The site on the HTH-type transcriptional repressor YtrA poses a mixed chemical problem. Its helices present positively charged arginines beside nonpolar and aromatic side chains, while a neighboring loop exposes polar backbone. A binder has to cover the greasy surface and still provide partners for any polar groups it shields from water.

Target sequence: MWLDIDMRSPVPIYDQIKRGVREEIIKGKLKEGDTLPSIREMASQIRVNPNTVARAYRELEMEGTIMARQGLGYIVVSDGEKVRDSMFDTLSEELKEPILRLKKSGISLDKLLEVIENIWKYQS

The starting design is a helical minibinder of 67 residues: SSEEMGYSEEEVVELARNLGEDEAYDIVVIEYEEEHGLDALDPDDPEEQRRFARFEEAFDRIMREAQ

A model of the two together, with the target as the first chain:
Amino acid sequence: MWLDIDMRSPVPIYDQIKRGVREEIIKGKLKEGDTLPSIREMASQIRVNPNTVARAYRELEMEGTIMARQGLGYIVVSDGEKVRDSMFDTLSEELKEPILRLKKSGISLDKLLEVIENIWKYQS
Amino acid sequence: SSEEMGYSEEEVVELARNLGEDEAYDIVVIEYEEEHGLDALDPDDPEEQRRFARFEEAFDRIMREAQ
């Protein structure tokens, strides 16, 4: 199986596909210029509907990670550094709201750092 | 129907003969999204899922008839 999809996760399947493709690029297993499986090939390999894969591929294209090439399917047009930087920027922005809510509730920075450290060290 | 694909049946057959069926499908799906917007690929919208299913049935019928 090309990607590891969790059908029970609250994360939408198309988001899991996007994350998996980004991870393969970060790890260097997919490089700039490499071809992704076709929509139907990917859908068959991970056992999801083709429209879910199509959605994921289009969103990856809109963010500049991959590109549709006439007659060549989808190719990777980013690299691990760019993907990692973009992911950090997006996730850092998404962290602002929950962190500020915890601050307003009276949680100390030390307590929050303990939670972060625990997740970082003991959860995969 | 071929109308939902944005390509004539003859164009779809030509794409498949030149590039292979999977590659032709990708090209036609890209056009489907460009004509109907990203929401047309929403896996959680039952009406969009039914429309996409009809698109897939049309593509598969065309491929069968071209064999």

Structures and outcomes here are computed, with a prediction model's rating of the interface deciding each verdict in place of an assay. All mutations are in the binder, and target residues are always identified as such.

## Variant 1

Glutamate in place of Asp22, histidine in place of Tyr25, glutamine in place of Asp42 and tryptophan in place of Phe52 make for a far worse predicted binder than the starting design, our baseline. In that design, Tyr25 on helix 2 rests against target Ile39, Arg40 and Pro50, Phe52 on helix 3 meets target Asn51, and both aspartates are peripheral. Resizing the rings may spoil their fit, but the variant cannot be placed reliably, so its contacts are unknown.

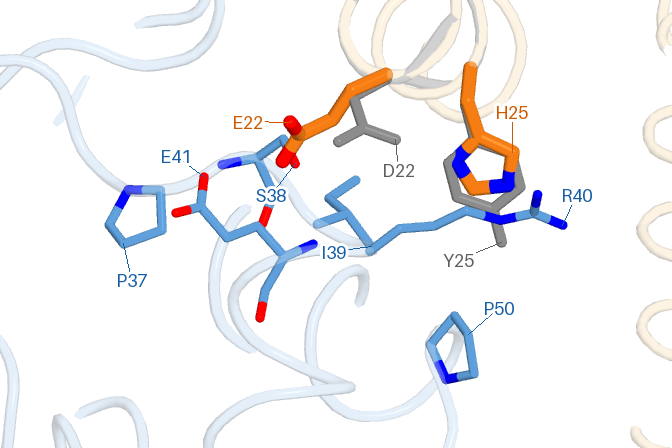
Histidine in place of Tyr25 and glutamate in place of Asp22, overlaid on the baseline pose, with old side chains gray, new ones orange, and target residues including Ser38, Ile39, Arg40 and Pro50 blue. Here and below, any dashes link polar atoms that lie close in one sampled model; the text follows the consensus of the predictions, so the two can differ.

## Variant 2

Given lysine in place of Leu19, aspartate in place of Glu34, arginine in place of Leu38 and alanine in place of Asp42, the variant is expected to fall short of the baseline. Leu19 on helix 1 originally contacts target Gly71, and Leu38 in the loop grazes target Arg55 and Arg58. No dependable pose emerges, though added positive charge plausibly suits these arginines poorly.

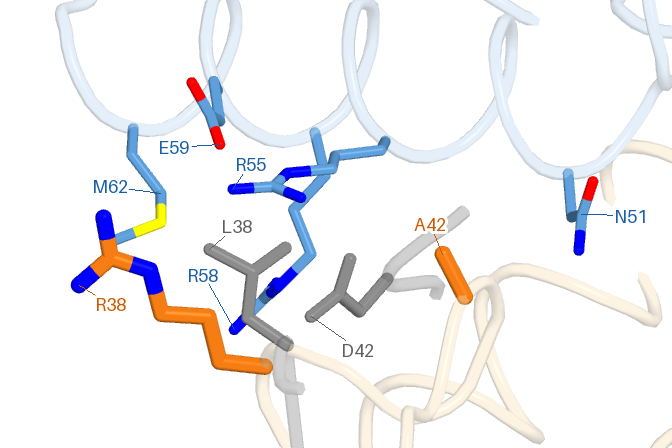
Arginine in place of Leu38 and alanine in place of Asp42, with target Asn51, Arg55 and Arg58.

## Variant 3

Tryptophan in place of Tyr25 weakens predicted binding. Here a single mutation is responsible. Its new contacts are uncertain, but the fused rings may be too bulky for the space tyrosine occupies against target Ile39, Arg40 and Pro50.

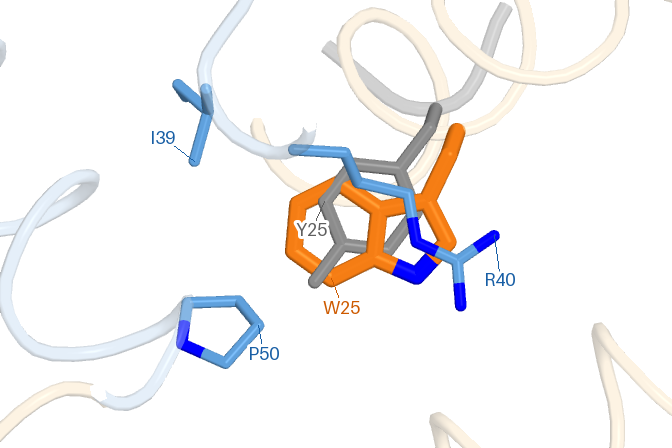
Tryptophan in place of Tyr25, with target Ile39, Arg40 and Pro50.

## Variant 4

Methionine in place of Val29, aspartate in place of Glu33, histidine in place of Gln49 and tyrosine in place of Phe59 yield a worse binder in the model. In the baseline, Val29 touches target Ile39, Phe59 touches target Arg40, and Glu33 forms a salt bridge with target Arg58. Aspartate keeps the charge but is one carbon shorter, so it may not reach. There is no trustworthy pose to check this against.

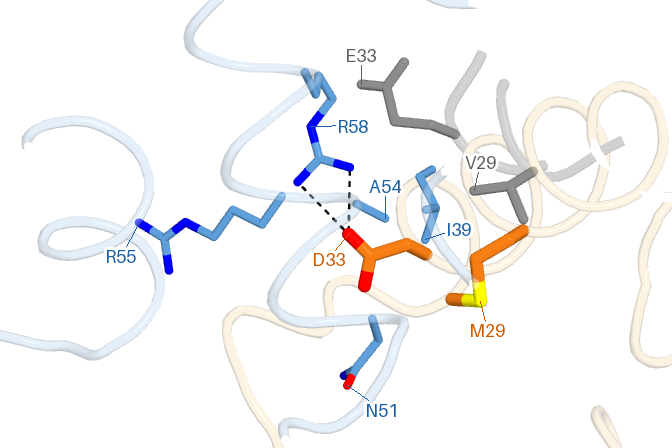
Methionine in place of Val29 and aspartate in place of Glu33, with target Ile39 and Arg58.

## Variant 5

With tryptophan in place of Glu56, binding is expected to fall below the baseline. Glu56 on helix 3 pairs with target Arg40 and lies against target Pro50. A neutral ring cannot form that salt bridge, which probably explains the loss, although where the ring settles is unresolved.

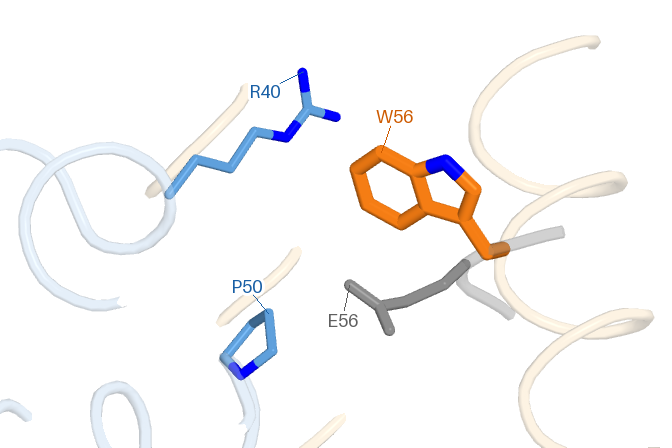
Tryptophan in place of Glu56, with target Arg40 and Pro50.

## Variant 6

Phenylalanine in place of Ile27, alanine in place of Leu38, isoleucine in place of Gln49 and proline in place of Asp60 greatly weaken predicted binding. The first three positions only skim the target in the baseline, whereas Asp60 forms a salt bridge with target Arg40. Proline removes that charge and, lacking a backbone amide hydrogen, may distort helix 3. It is a likely culprit, but its effect is not isolated.

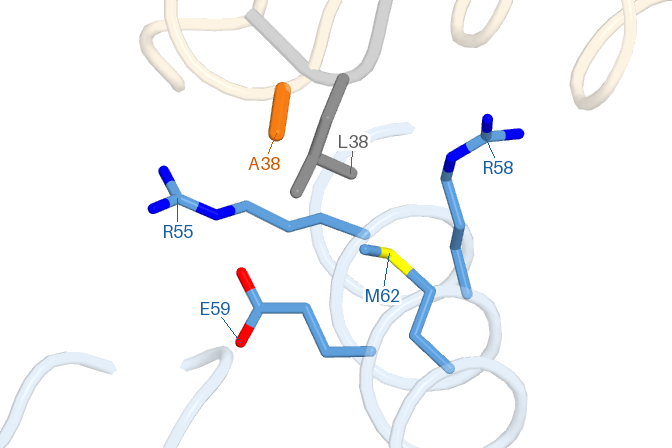
Alanine in place of Leu38, with target Arg55, Arg58, Glu59 and Met62.

## Variant 7

Glutamine in place of Glu34 makes for an essentially unchanged binder in the prediction. Glu34 only brushes target Arg58; glutamine packs against it, while Phe59 loses its packing with target Arg40. The charge at position 34 therefore seems dispensable, a reminder that an acid near an arginine need not form a useful pair. The mutation is not kept.

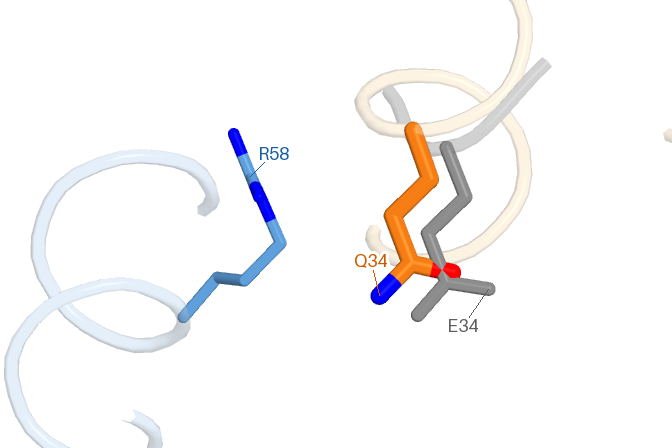
Glutamine in place of Glu34 beside target Arg58, with the old binder overlaid on the new pose.

## Variant 8

Given tryptophan in place of Tyr25, asparagine in place of Leu38, histidine in place of Pro43 and tryptophan in place of Asp60, the variant is expected to trail the baseline. It repeats the unfavorable mutation of variant 3, removes an acidic partner of target Arg40 and replaces the proline resting on target Tyr14. Any of these could contribute, and the new arrangement is uncertain.

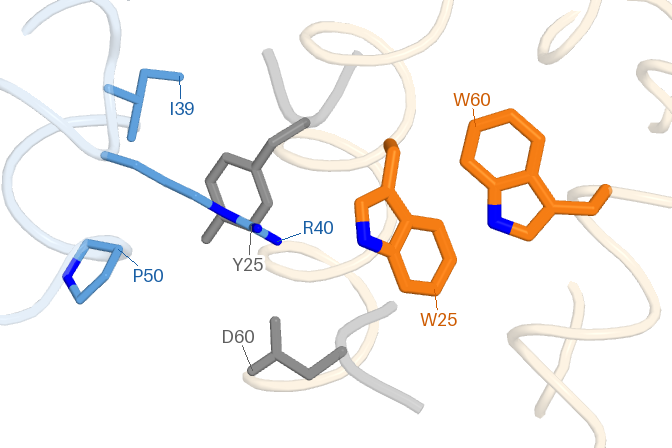
Tryptophan in place of both Tyr25 and Asp60, with target Ile39, Arg40 and Pro50.

## Variant 9

Valine in place of Phe59 weakens modelled binding. The baseline ring lies against target Arg40, whose long side chain offers a packing surface as well as a charge. Valine is shorter and less suited to helices, so lost reach or a less stable helix 3 could be responsible. No reliable pose distinguishes the two.

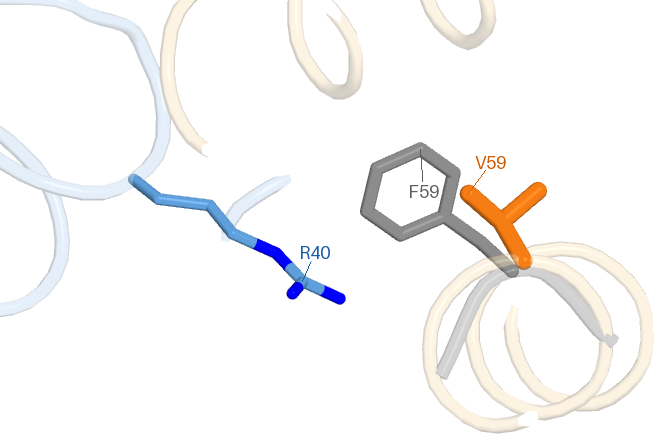
Valine in place of Phe59, overlaid on the baseline pose beside target Arg40.

## Variant 10

Proline in place of Glu21, phenylalanine in place of Val28, leucine in place of Glu33 and glutamate in place of Asp60 produce a worse predicted binder. Glu21 and Val28 have little contact with the target, so their replacements may act through the binder's fold. Leucine cannot keep the salt bridge to target Arg58, and the longer acid at position 60 may meet target Arg40 differently. These possible effects cannot be separated.

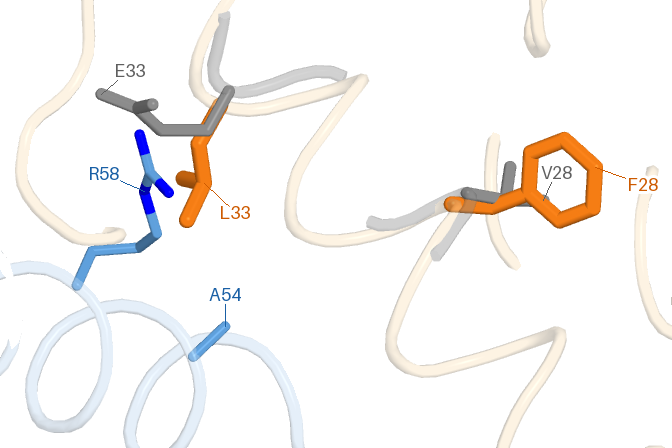
Leucine in place of Glu33 and phenylalanine in place of Val28, overlaid on the baseline pose with target Ala54 and Arg58.

## Variant 11

With tryptophan in place of Tyr25, glutamine in place of Leu38, tyrosine in place of Gln49 and isoleucine in place of Phe52, the variant is expected to bind less well than the baseline. The tryptophan is already unfavorable alone, and isoleucine removes the ring that meets target Asn51. Whether the other mutations add to the tryptophan's cost is unclear.

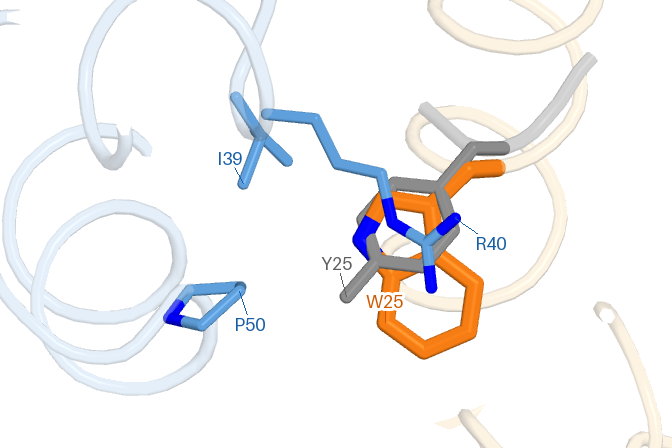
Tryptophan in place of Tyr25, overlaid on the baseline pose with target Ile39, Arg40 and Pro50.

## Variant 12

Methionine in place of Leu19, isoleucine in place of Leu41, alanine in place of Pro43 and glycine in place of Glu56 sharply weaken computed binding. In the baseline, still the starting design, Leu41 covers target Ala54 and Arg55, and Pro43 meets target Tyr14. Glycine forfeits the salt bridge from position 56 to target Arg40. Gaining glycine and losing proline may also loosen the backbone, though the pose is too uncertain to tell.

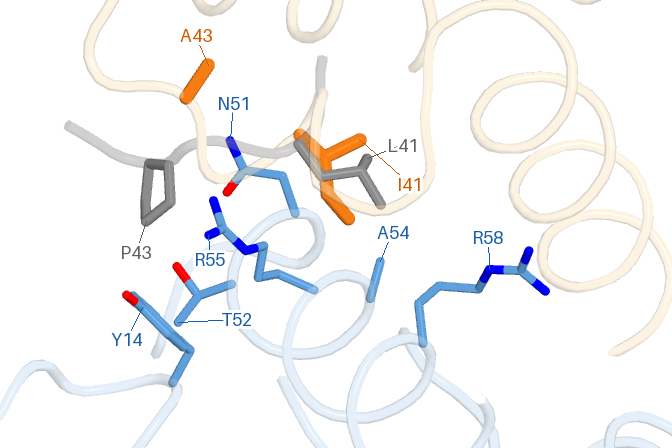
Isoleucine in place of Leu41 and alanine in place of Pro43, overlaid on the baseline pose with target Tyr14, Ala54 and Arg55.

## Variant 13

Valine in place of Glu48 makes for a far better predicted binder. Glu48 on helix 3 has no consistent target contact and valine merely grazes target Asn51, so local contacts do not explain the gain.

Elsewhere, Glu23 gains a hydrogen bond to the backbone of target Gly71, Asp39 settles against target Arg58, and Leu19 moves from target Gly71 to target Gln70. Val29 and Ile30 lose their packing against target Ile39 and Tyr74, respectively. This suggests that the binder seats itself differently. The variant becomes the baseline, carrying Val48 forward.

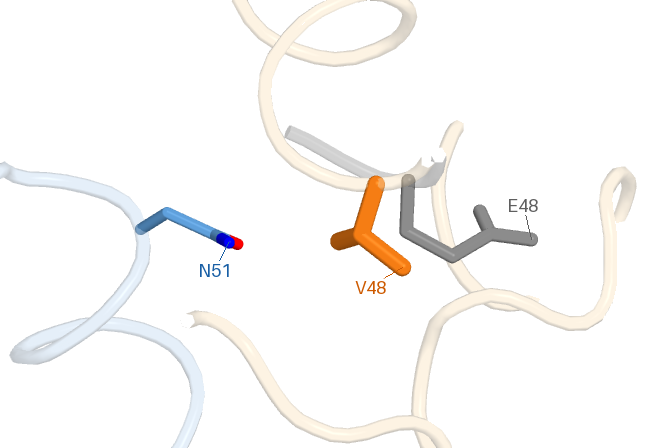
Valine in place of Glu48, with target Asn51.

## Variant 14

Given glycine in place of Glu23, glutamate in place of Asp26, alanine in place of Ile27 and leucine in place of Val29, the variant is expected to fall far short of the new baseline. There, Glu23 and Asp26 hydrogen-bond to the target backbone at Gly71 and Ile39, respectively. Backbone groups have little freedom to follow a partner, so deleting one side chain and lengthening the other may break both bonds. No dependable pose confirms this.

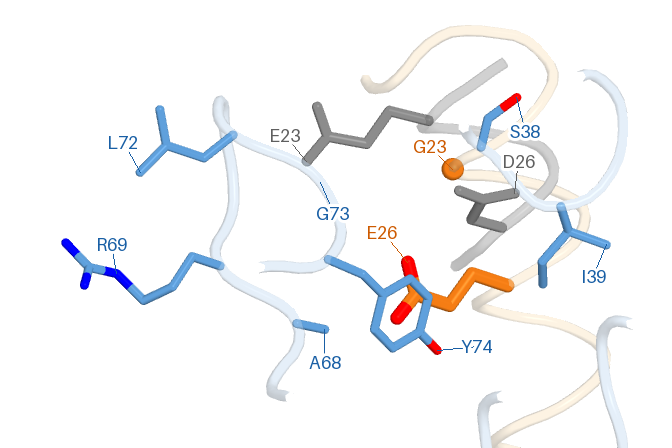
Glutamate in place of Asp26 and glycine in place of Glu23, overlaid on the baseline pose with target Ser38, Ile39 and Gly73.

## Variant 15

Glycine in place of Asp22, isoleucine in place of Glu23, proline in place of Ile30 and glutamine in place of Pro43 severely weaken predicted binding. In the baseline, Asp22 meets target Ser38 and Ile30 meets target Arg58. Isoleucine cannot reproduce the hydrogen bond from Glu23 to target Gly71, and glycine and proline may destabilize helix 2. The variant's own contacts are unresolved.

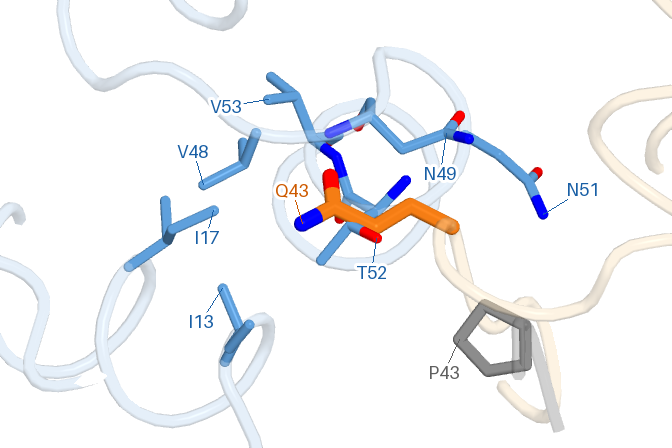
Glutamine in place of Pro43, overlaid on the baseline pose with target Asn49, Asn51 and Thr52.

## Variant 16

Arginine in place of Asn18, phenylalanine in place of Tyr25, methionine in place of Ile30 and alanine in place of Leu41 make for a better binder in the model. Arg18 hydrogen-bonds to target Gln70, where asparagine has no lasting contact. While Ile30 packs only against target Arg58, Met30 also reaches target Ala54, Tyr57 and Tyr74, and its backbone hydrogen-bonds to that arginine. A flexible, unbranched side chain plausibly fits this largely nonpolar patch better.

Phe25 stays against target Arg40 but gives up target Ile39, and Ala41 keeps the backbone hydrogen bond that leucine makes to target Arg55. All four mutations are kept, and none can be credited alone.

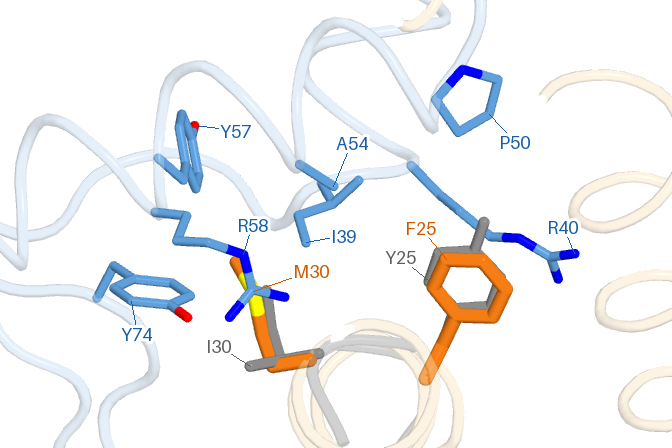
Methionine in place of Ile30 and phenylalanine in place of Tyr25, with target Arg40, Ala54, Tyr57, Arg58 and Tyr74.

## What the target asks of a binder

The best design is variant 16, which combines Arg18, Phe25, Met30, Ala41 and Val48 and is predicted, with a confidently modelled interface, to bind far better than the start.

Final sequence: SSEEMGYSEEEVVELARRLGEDEAFDIVVMEYEEEHGLDAADPDDPEVQRRFARFEEAFDRIMREAQ

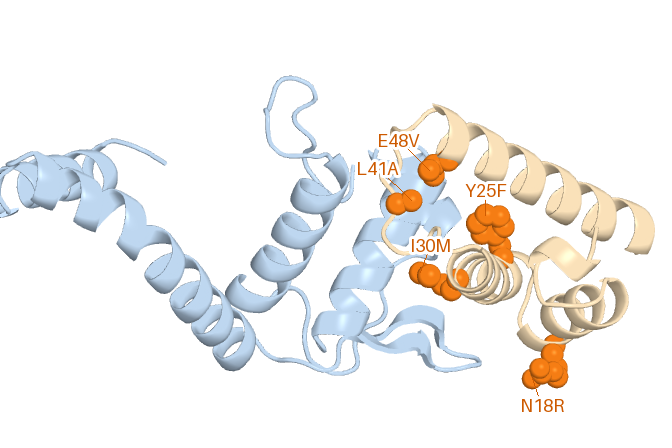
The final complex, with the target pale blue, the binder pale orange and side chains that differ from the start as orange spheres.

The predictions favor acids that reach specific partners: Glu33 for target Arg58, Glu56 and Asp60 for target Arg40, and Glu23 and Asp26 for the target backbone. Around these, they favor single aromatic rings at positions 25, 52 and 59, with Pro43 against target Tyr14. Valine at 48 is the only gain traced to one mutation, while a flexible nonpolar side chain at 30 and a long hydrogen-bond donor at 18 are favored as part of a combination.

Single mutations argue against tryptophan at 25 or 56 and valine at 59. Less directly, the combined variants argue against shortening or removing the paired acids, adding positive charge near the target's arginines, and putting proline or glycine into the helices that carry the interface.